# Substitutions in a minibinder against a Vibrio aldolase

The target is 2,4-dihydroxyhept-2-ene-1,7-dioic acid aldolase from Vibrio.

Target sequence: MEKYTVIHSEHVSKYLVVLCRHFARKVEANWDDENGEVHFPMGKAYMRADGTTNTLTIRCTAEDEHKVNGVISIIDSHVNMFSRREALELSWQTT

Starting binder sequence: MSEENLSPEEREYRRFVKDMLLDAFRAIVKDPVRYERALEIVKGQERYRDVGYEALREAEEEAQ

Folding the sequences together gives this model.
Amino acid sequence: MEKYTVIHSEHVSKYLVVLCRHFARKVEANWDDENGEVHFPMGKAYMRADGTTNTLTIRCTAEDEHKVNGVISIIDSHVNMFSRREALELSWQTT
Amino acid sequence: MSEENLSPEEREYRRFVKDMLLDAFRAIVKDPVRYERALEIVKGQERYRDVGYEALREAEEEAQ
Repeated sequence: MEKYTVIHSEHVSKYLVVLCRHFARKVEANWDDENGEVHFPMGKAYMRADGTTNTLTIRCTAEDEHKVNGVISIIDSHVNMFSRREALELSWQTT
Repeated sequence: MSEENLSPEEREYRRFVKDMLLDAFRAIVKDPVRYERALEIVKGQERYRDVGYEALREAEEEAQ
């Protein structure tokens, strides 16, 4: 089961790094300026920052929809904390 | 309330989700705008609403 979202920002690489570094305090995470992979207990998140299009694509995968929605819930709450003074409303889509 | 019937796996996930939400909410508990935003997110999440409220409350207590 997979869902994804695309965030538009000039700061997409920064958001990727900040998110992955934060999650790495509690779970296995591997990242660089363009790609990230986070291993939550219920599923995984894959992130790609594209500086050409100013997009951050986040893909969440798990065994079933309930578990995918658990990963999404974590991402949703954290992304708004790192977007500084703007509110980001994420739209998630099934692949 | 009725979480006592959850599988051990589901209880582990709920504990982890609460821990992650608590960590996030600690950063915003004293910011009224972000706090209201967090409340709206928790209210809209059917699956983890209760653990979200627990995390918010614990973050508030720690901020005292």

All structures and binding effects described here are computed, and none has been measured.

Trial 1. It seems that F to I at position 16 with R to K at position 37 is unfavorable to predicted binding, so the starting sequence remains the working design. Binder F16, in helix 1, lies against target V27, F40, P41 and I74, while binder R37, in helix 2, rests on target N80 and A87. The variant cannot be placed reliably on the target. Isoleucine may cover the hydrophobic patch less well than a phenyl ring, but the effects of the two substitutions cannot be separated.

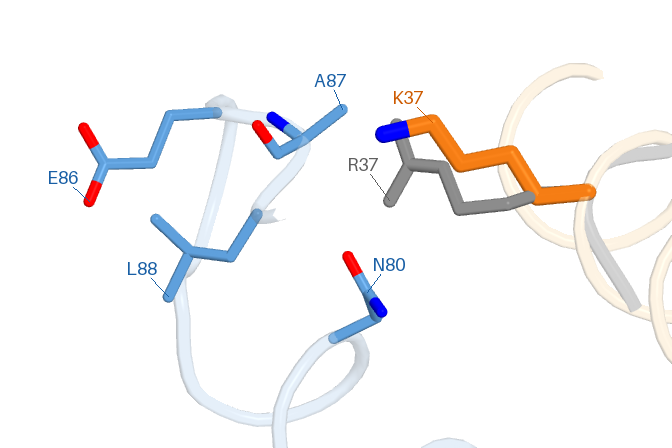
R to K at position 37, overlaid on the earlier pose near target N80 and A87, with the old side chain gray, the new one orange and target residues blue. Here and below, any dashes link polar atoms that lie close in one sampled model; the text goes by what most predictions agree on, which may be fewer bonds.

Trial 2. Judged against the working design, F to Y at position 16 confers diminished predicted binding and is dropped. Tyrosine keeps the ring and adds only a hydroxyl, yet no dependable pose emerges. The nonpolar patch around target F40 probably offers little to repay the cost of burying a polar group.

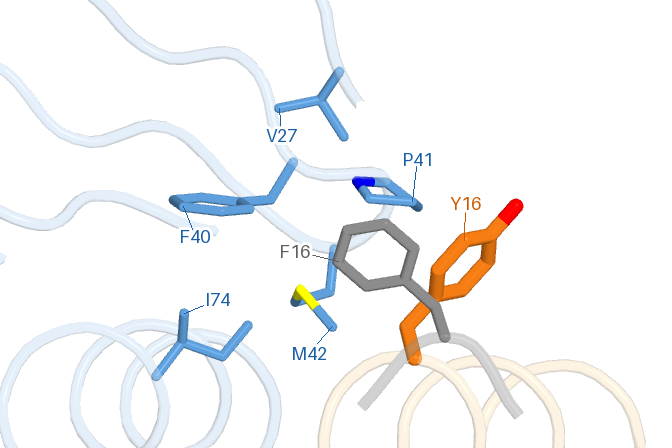
F to Y at position 16, with target V27, F40, P41, M42 and I74.

Trial 3. In our computational screen, F to S at position 16 with R to H at position 37 is predicted to weaken binding, and neither is kept. The variant's placement is uncertain. Serine removes the ring that covers the hydrophobic patch, and histidine has less reach toward target N80 and A87 than arginine, so either could contribute.

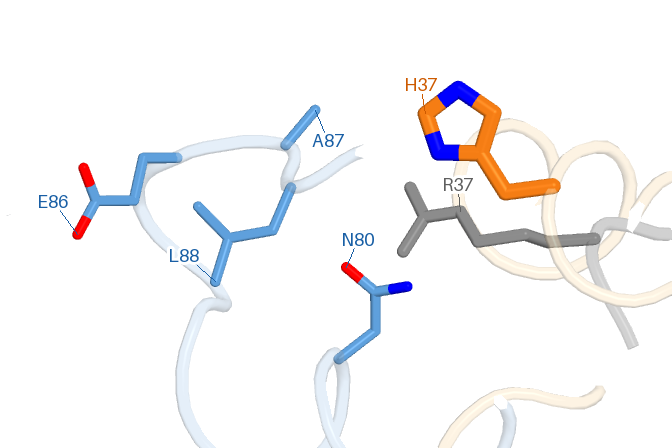
R to H at position 37, with target N80, E86, A87 and L88.

Trial 4. It seems that V to E at position 33 is inconsequential for predicted binding, and valine stays. This helix 2 residue has no persistent contact with the target, and glutamate only grazes target R84. The opposite charges form no salt bridge, which may explain the lack of benefit.

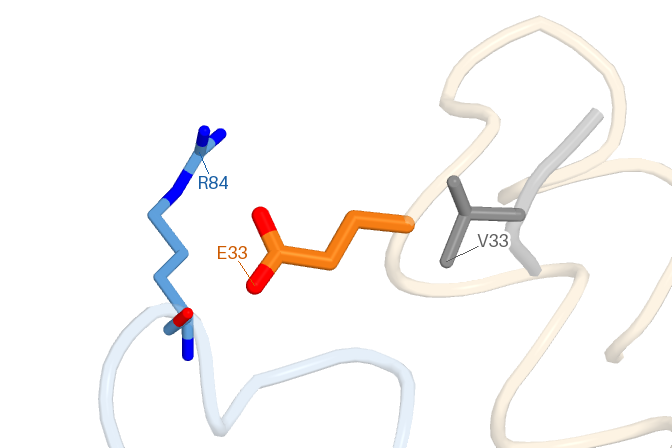
V to E at position 33, with target R84.

Trial 5. Against the working design, R to N at position 34 lowers predicted binding and is discarded. From helix 2, binder R34 lies along target R84 and hydrogen-bonds to its backbone. Asparagine is plausibly too short to do the same, although the variant yields no reliable pose to confirm this.

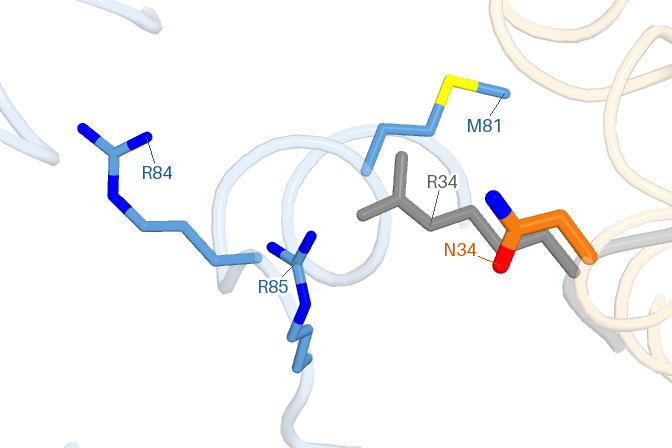
R to N at position 34, overlaid on the earlier pose, with target M81, R84 and R85.

Trial 6. In our screen, D to N at position 19 is predicted to leave binding about the same and is not adopted. The neutral amide gives up a salt bridge from helix 1 to target K26, while binder F16 gains contact with target M42. Either the bridge contributes little, as is common for exposed ion pairs, or the new packing offsets its loss.

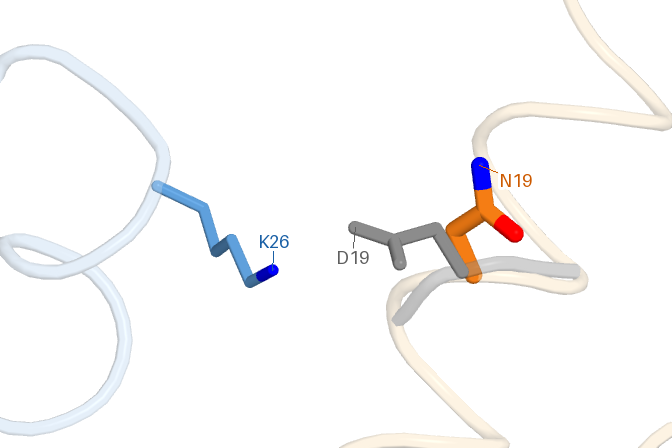
D to N at position 19, with target K26.

Trial 7. It seems that F to E at position 25 with I to N at position 41 is unfavorable to modelled binding, and the working design stands. Binder F25 in helix 1 and I41 in helix 2 only brush target M81 and S77, respectively, and the variant has no well-defined pose. Such light contacts explain little. Replacing two hydrophobic side chains with polar ones may instead loosen the binder's own helical packing.

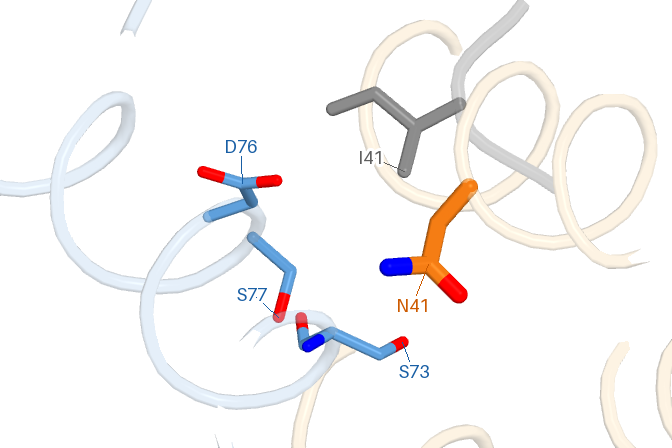
I to N at position 41, overlaid on the earlier pose, with target S73, D76 and S77.

Trial 8. Judged against the working design, F to W at position 25 with I to K at position 28 confers weaker predicted binding and is set aside. Both original helix 1 residues lightly touch target M81. A bulkier ring or a charge may be poorly accommodated beside this methionine, but the variant's contacts are unresolved and neither substitution is isolated.

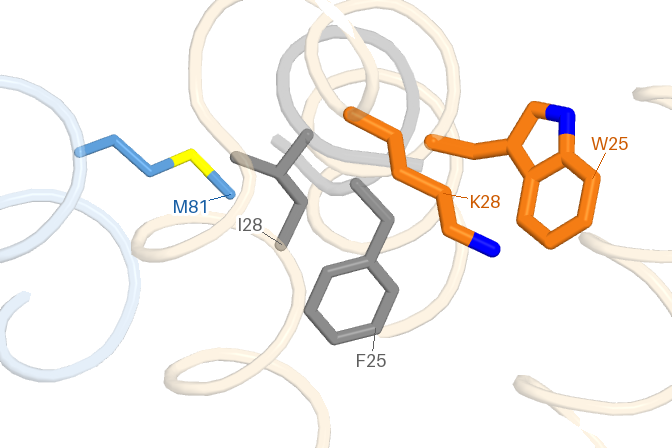
F to W at position 25 and I to K at position 28, overlaid on the earlier pose, with target M81.

Trial 9. In our screen, F to R at position 16 is predicted to weaken binding, so phenylalanine stays. No trustworthy pose results, but arginine would bring a charge to the hydrophobic patch around target F40. Together with the isoleucine, tyrosine and serine variants, this suggests that the site prefers a large, wholly nonpolar ring.

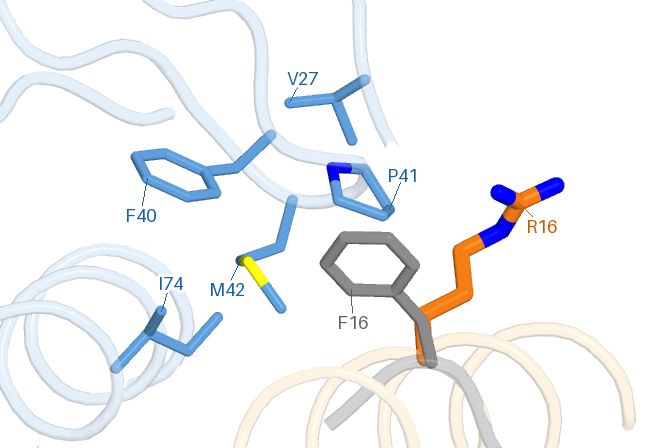
F to R at position 16, with target V27, F40, P41, M42 and I74.

Trial 10. It seems that Y to L at position 53 is favorable to predicted binding, and it enters the working design. Neither side chain at this helix 3 position makes lasting contact with the target. Elsewhere, binder loop residue R47 gains a hydrogen bond to the backbone of target H66. The benefit is presumably indirect, perhaps because leucine suits a helix or adjusts how the helices pack.

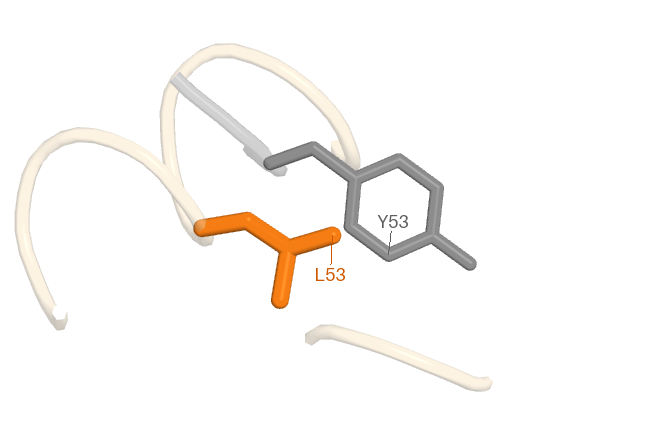
Y to L at position 53, with no target residue close enough to show.

Trial 11. Relative to the working design, D to E at position 19 with R to W at position 37 greatly diminishes predicted binding and is rejected. Binder D19 packs and pairs with target K26, and binder R37 touches target A87. The variant cannot be positioned with confidence. Glutamate keeps the charge, so the rigid, uncharged tryptophan is the likelier cause, though this is not tested separately.

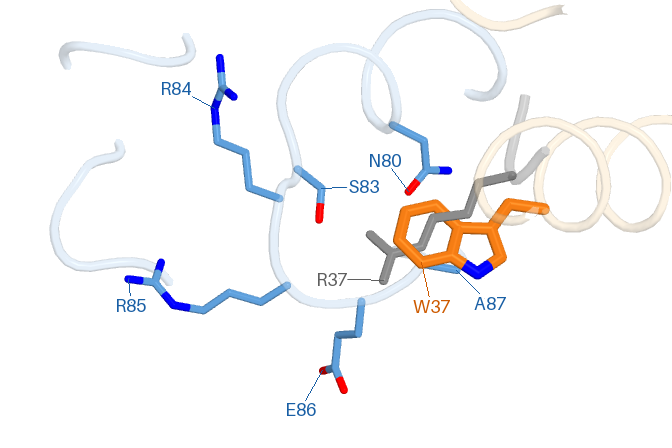
R to W at position 37, with target N80 and S83 through A87.

Trial 12. In our screen, I to A at position 28 is predicted to weaken binding and is not retained. In the working design, binder I28 now sits against target M81, and alanine loses this contact. Binder V17, M20 and A24 gain contacts with target G70, I74 and S77, respectively, while binder R47 loses its bond to the backbone of target H66. As the earlier lysine variant also suggests, position 28 appears to need a sizeable hydrophobic side chain.

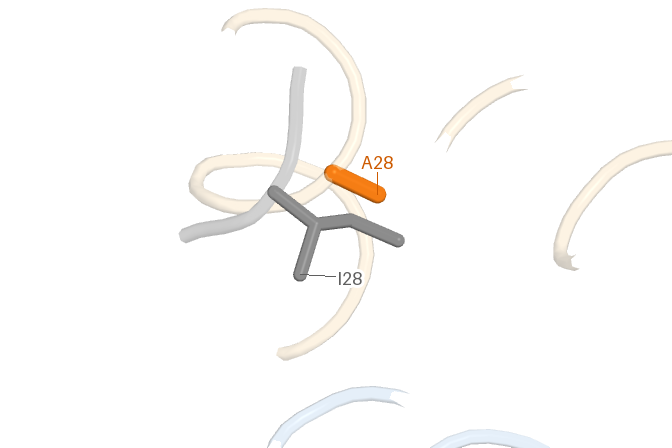
I to A at position 28, with the old binder overlaid on the new pose and no target residue near enough to show.

Trial 13. It seems that E to R at position 40 is strongly favorable to predicted binding, and it joins L53 in the working design. Neither residue at this helix 2 position contacts the target steadily here. However, binder F25 gains packing with target S77, binder R34 with target R84, and binder R37 hydrogen-bonds to the backbone of target R84. The bond from binder R47 to the backbone of target H66 disappears. The charge reversal may help helix 2 settle near acidic target residues such as D76 and E89.

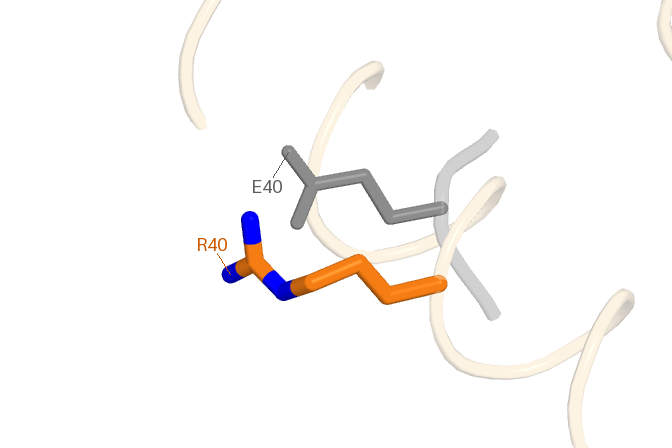
E to R at position 40, with no target residue close enough to show.

Trial 14. Judged against the working design, D to E at position 31 confers much weaker predicted binding and is dropped. Binder D31, in the loop after helix 1, both packs against target R84 and forms a salt bridge with it, whereas glutamate keeps only the bridge. Binder E46 also loses contact with target N69, while binder Y13 meets target K67. Charge alone seems insufficient, and the extra methylene may spoil a close fit.

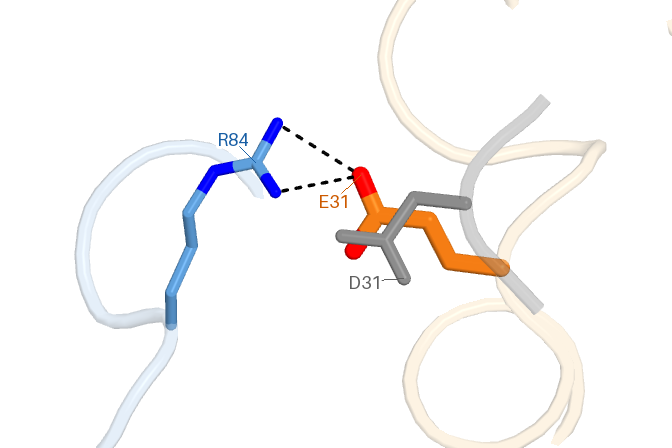
D to E at position 31, with target R84.

Trial 15. In our screen, A to Y at position 27 is predicted to weaken binding greatly, and the working design is unchanged. Alanine, late in helix 1, has no stable target contact, whereas tyrosine reaches target M81. Binder D23 switches its salt bridge from target K26 to R25, and binder F25 and R37 lose their packing with target S77 and N80, although binder Y13 gains contact with target K67. The large ring seems to win its contact at the expense of neighboring ones in this setting.

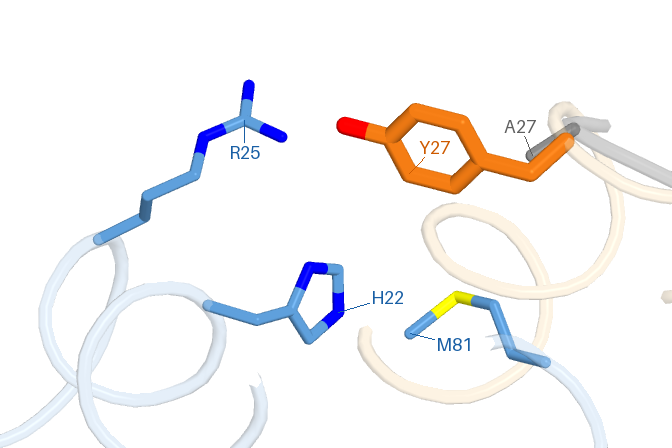
A to Y at position 27, with target H22, R25 and M81.

Trial 16. It seems that V to E at position 33, placed in the current working design, is again inconsequential for predicted binding, and it is left out. Valine now skims target R84, glutamate makes no consistent contact, and binder R37 loses its bond to the backbone of target R84. Position 33 appears peripheral in both backgrounds.

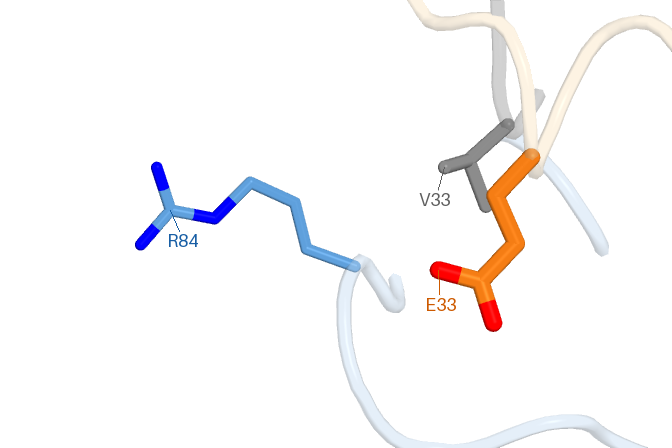
V to E at position 33, with target R84.

Trial 17. Against the working design, A to Y at position 27 with V to E at position 33 sharply reduces predicted binding, and neither is kept. Tyrosine again meets target M81, and glutamate only grazes target R84. Binder D23 trades its salt bridge with target K26 for simple packing, binder E46 and R47 lose contact with target N69, and binder Y13 gains contact with target K67. The two preceding trials point to tyrosine as the cause.

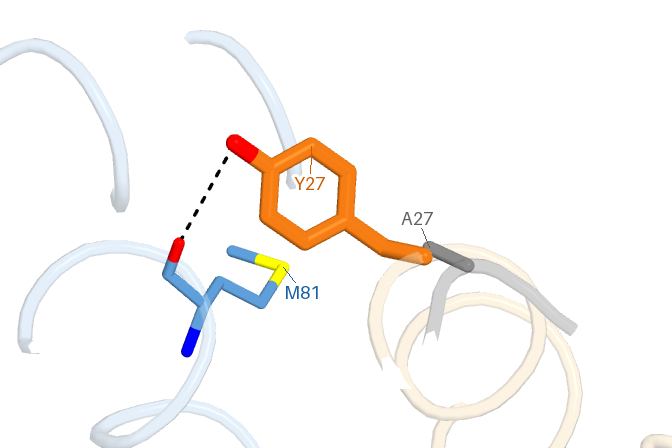
A to Y at position 27, with target M81.

Trial 18. In our screen, A to Y at position 27 with Q to L at position 45 is predicted to strengthen binding, and both enter the working design. Binder Q45, in helix 2, hydrogen-bonds to target S77 and the backbone of target S73. Leucine gives up these bonds but still lies against S73, while tyrosine contacts target M81. Binder Y13 gains a hydrogen bond to the backbone of target H66, and binder F16 reaches target M42. In exchange, binder Y13, V17 and M20 lose packing with target P41, I74 and H78, and binder E9 approaches the like-charged target E63. Comparison with trial 15 shows that leucine reverses the outcome when tyrosine is present, possibly because releasing the polar bonds lets the binder shift to fit the ring. Leucine alone is untested.

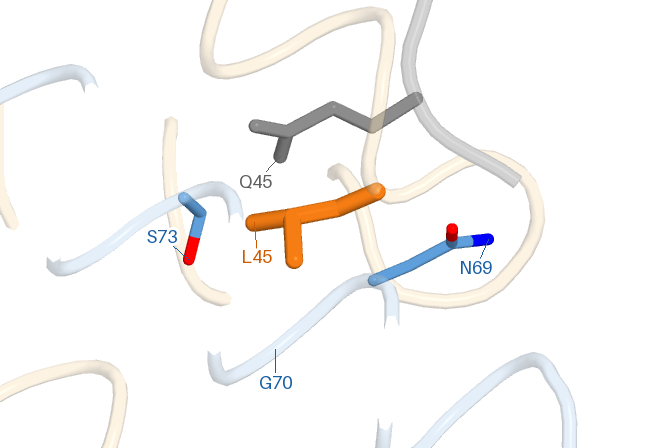
Q to L at position 45, with the old binder overlaid on the new pose near target N69, G70 and S73.

Trial 19. It seems that A to M at position 38 with L to I at position 45 is strongly unfavorable to predicted binding, and both are discarded. Binder A38, in helix 2, lightly touches target N80, while methionine finds no lasting contact. Isoleucine still meets target S73. Binder Y13 exchanges its bond to the backbone of target H66 for a backbone bond and packing at target P41, binder M20 regains target H78, and binder E9 loses both its salt bridge with target K67 and its proximity to target E63. Either the larger methionine or the β-branched isoleucine could disturb the seating of helix 2.

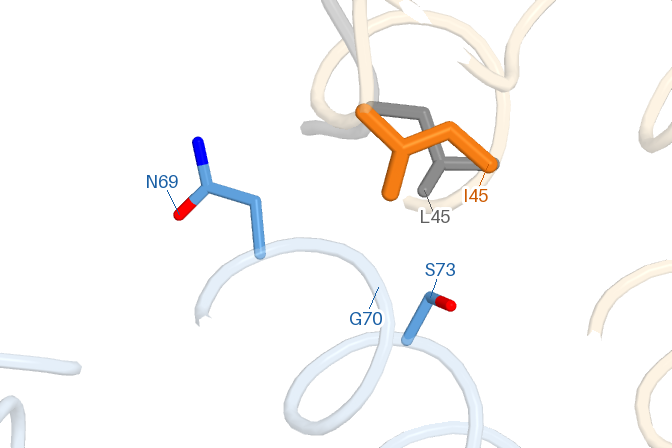
L to I at position 45, with target N69, G70 and S73.

The best design overall is that of trial 18, carrying Y to L at position 53, E to R at position 40, A to Y at position 27 and Q to L at position 45. It is predicted to bind far better than the starting design, and its interface is modelled with confidence.

Final binder sequence: MSEENLSPEEREYRRFVKDMLLDAFRYIVKDPVRYERALRIVKGLERYRDVGLEALREAEEEAQ

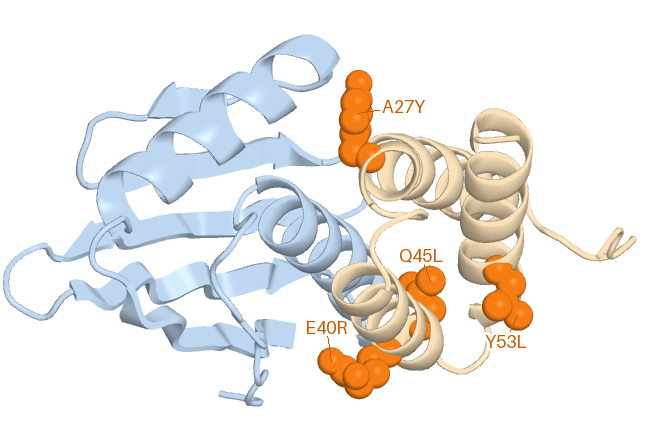
The final complex, with the target pale blue, the binder pale orange and the side chains that differ from the start as orange spheres.

The predictions favor a largely hydrophobic face on helix 1. Binder F16 covers target V27, F40, P41, M42 and I74, binder M20 meets target F23, K26 and I74, and binder A24, Y27 and I28 gather around target M81. Polar contacts flank this face: binder E9 pairs with target K67, binder Y13 bonds to the backbone of target H66 and G70, and binder D23 engages target H22, K26 and H78.

On helix 2, they favor long, positively charged side chains followed by aliphatic ones. Binder R34 bonds to the backbone of target R84, binder R37 and R40 form salt bridges with target D76 and E89 in the final model, and binder I41 and L45 lie against target S73. Away from the interface, leucine is preferred to tyrosine at binder position 53.

The predictions argue against replacing binder F16, shortening R34 or I28, lengthening D31, or introducing Y27 without L45. The substitutions tried alone at binder positions 19 and 33 make little difference. Above all, the predictions favor side chains that suit the fit of both helices together over those that merely add a contact.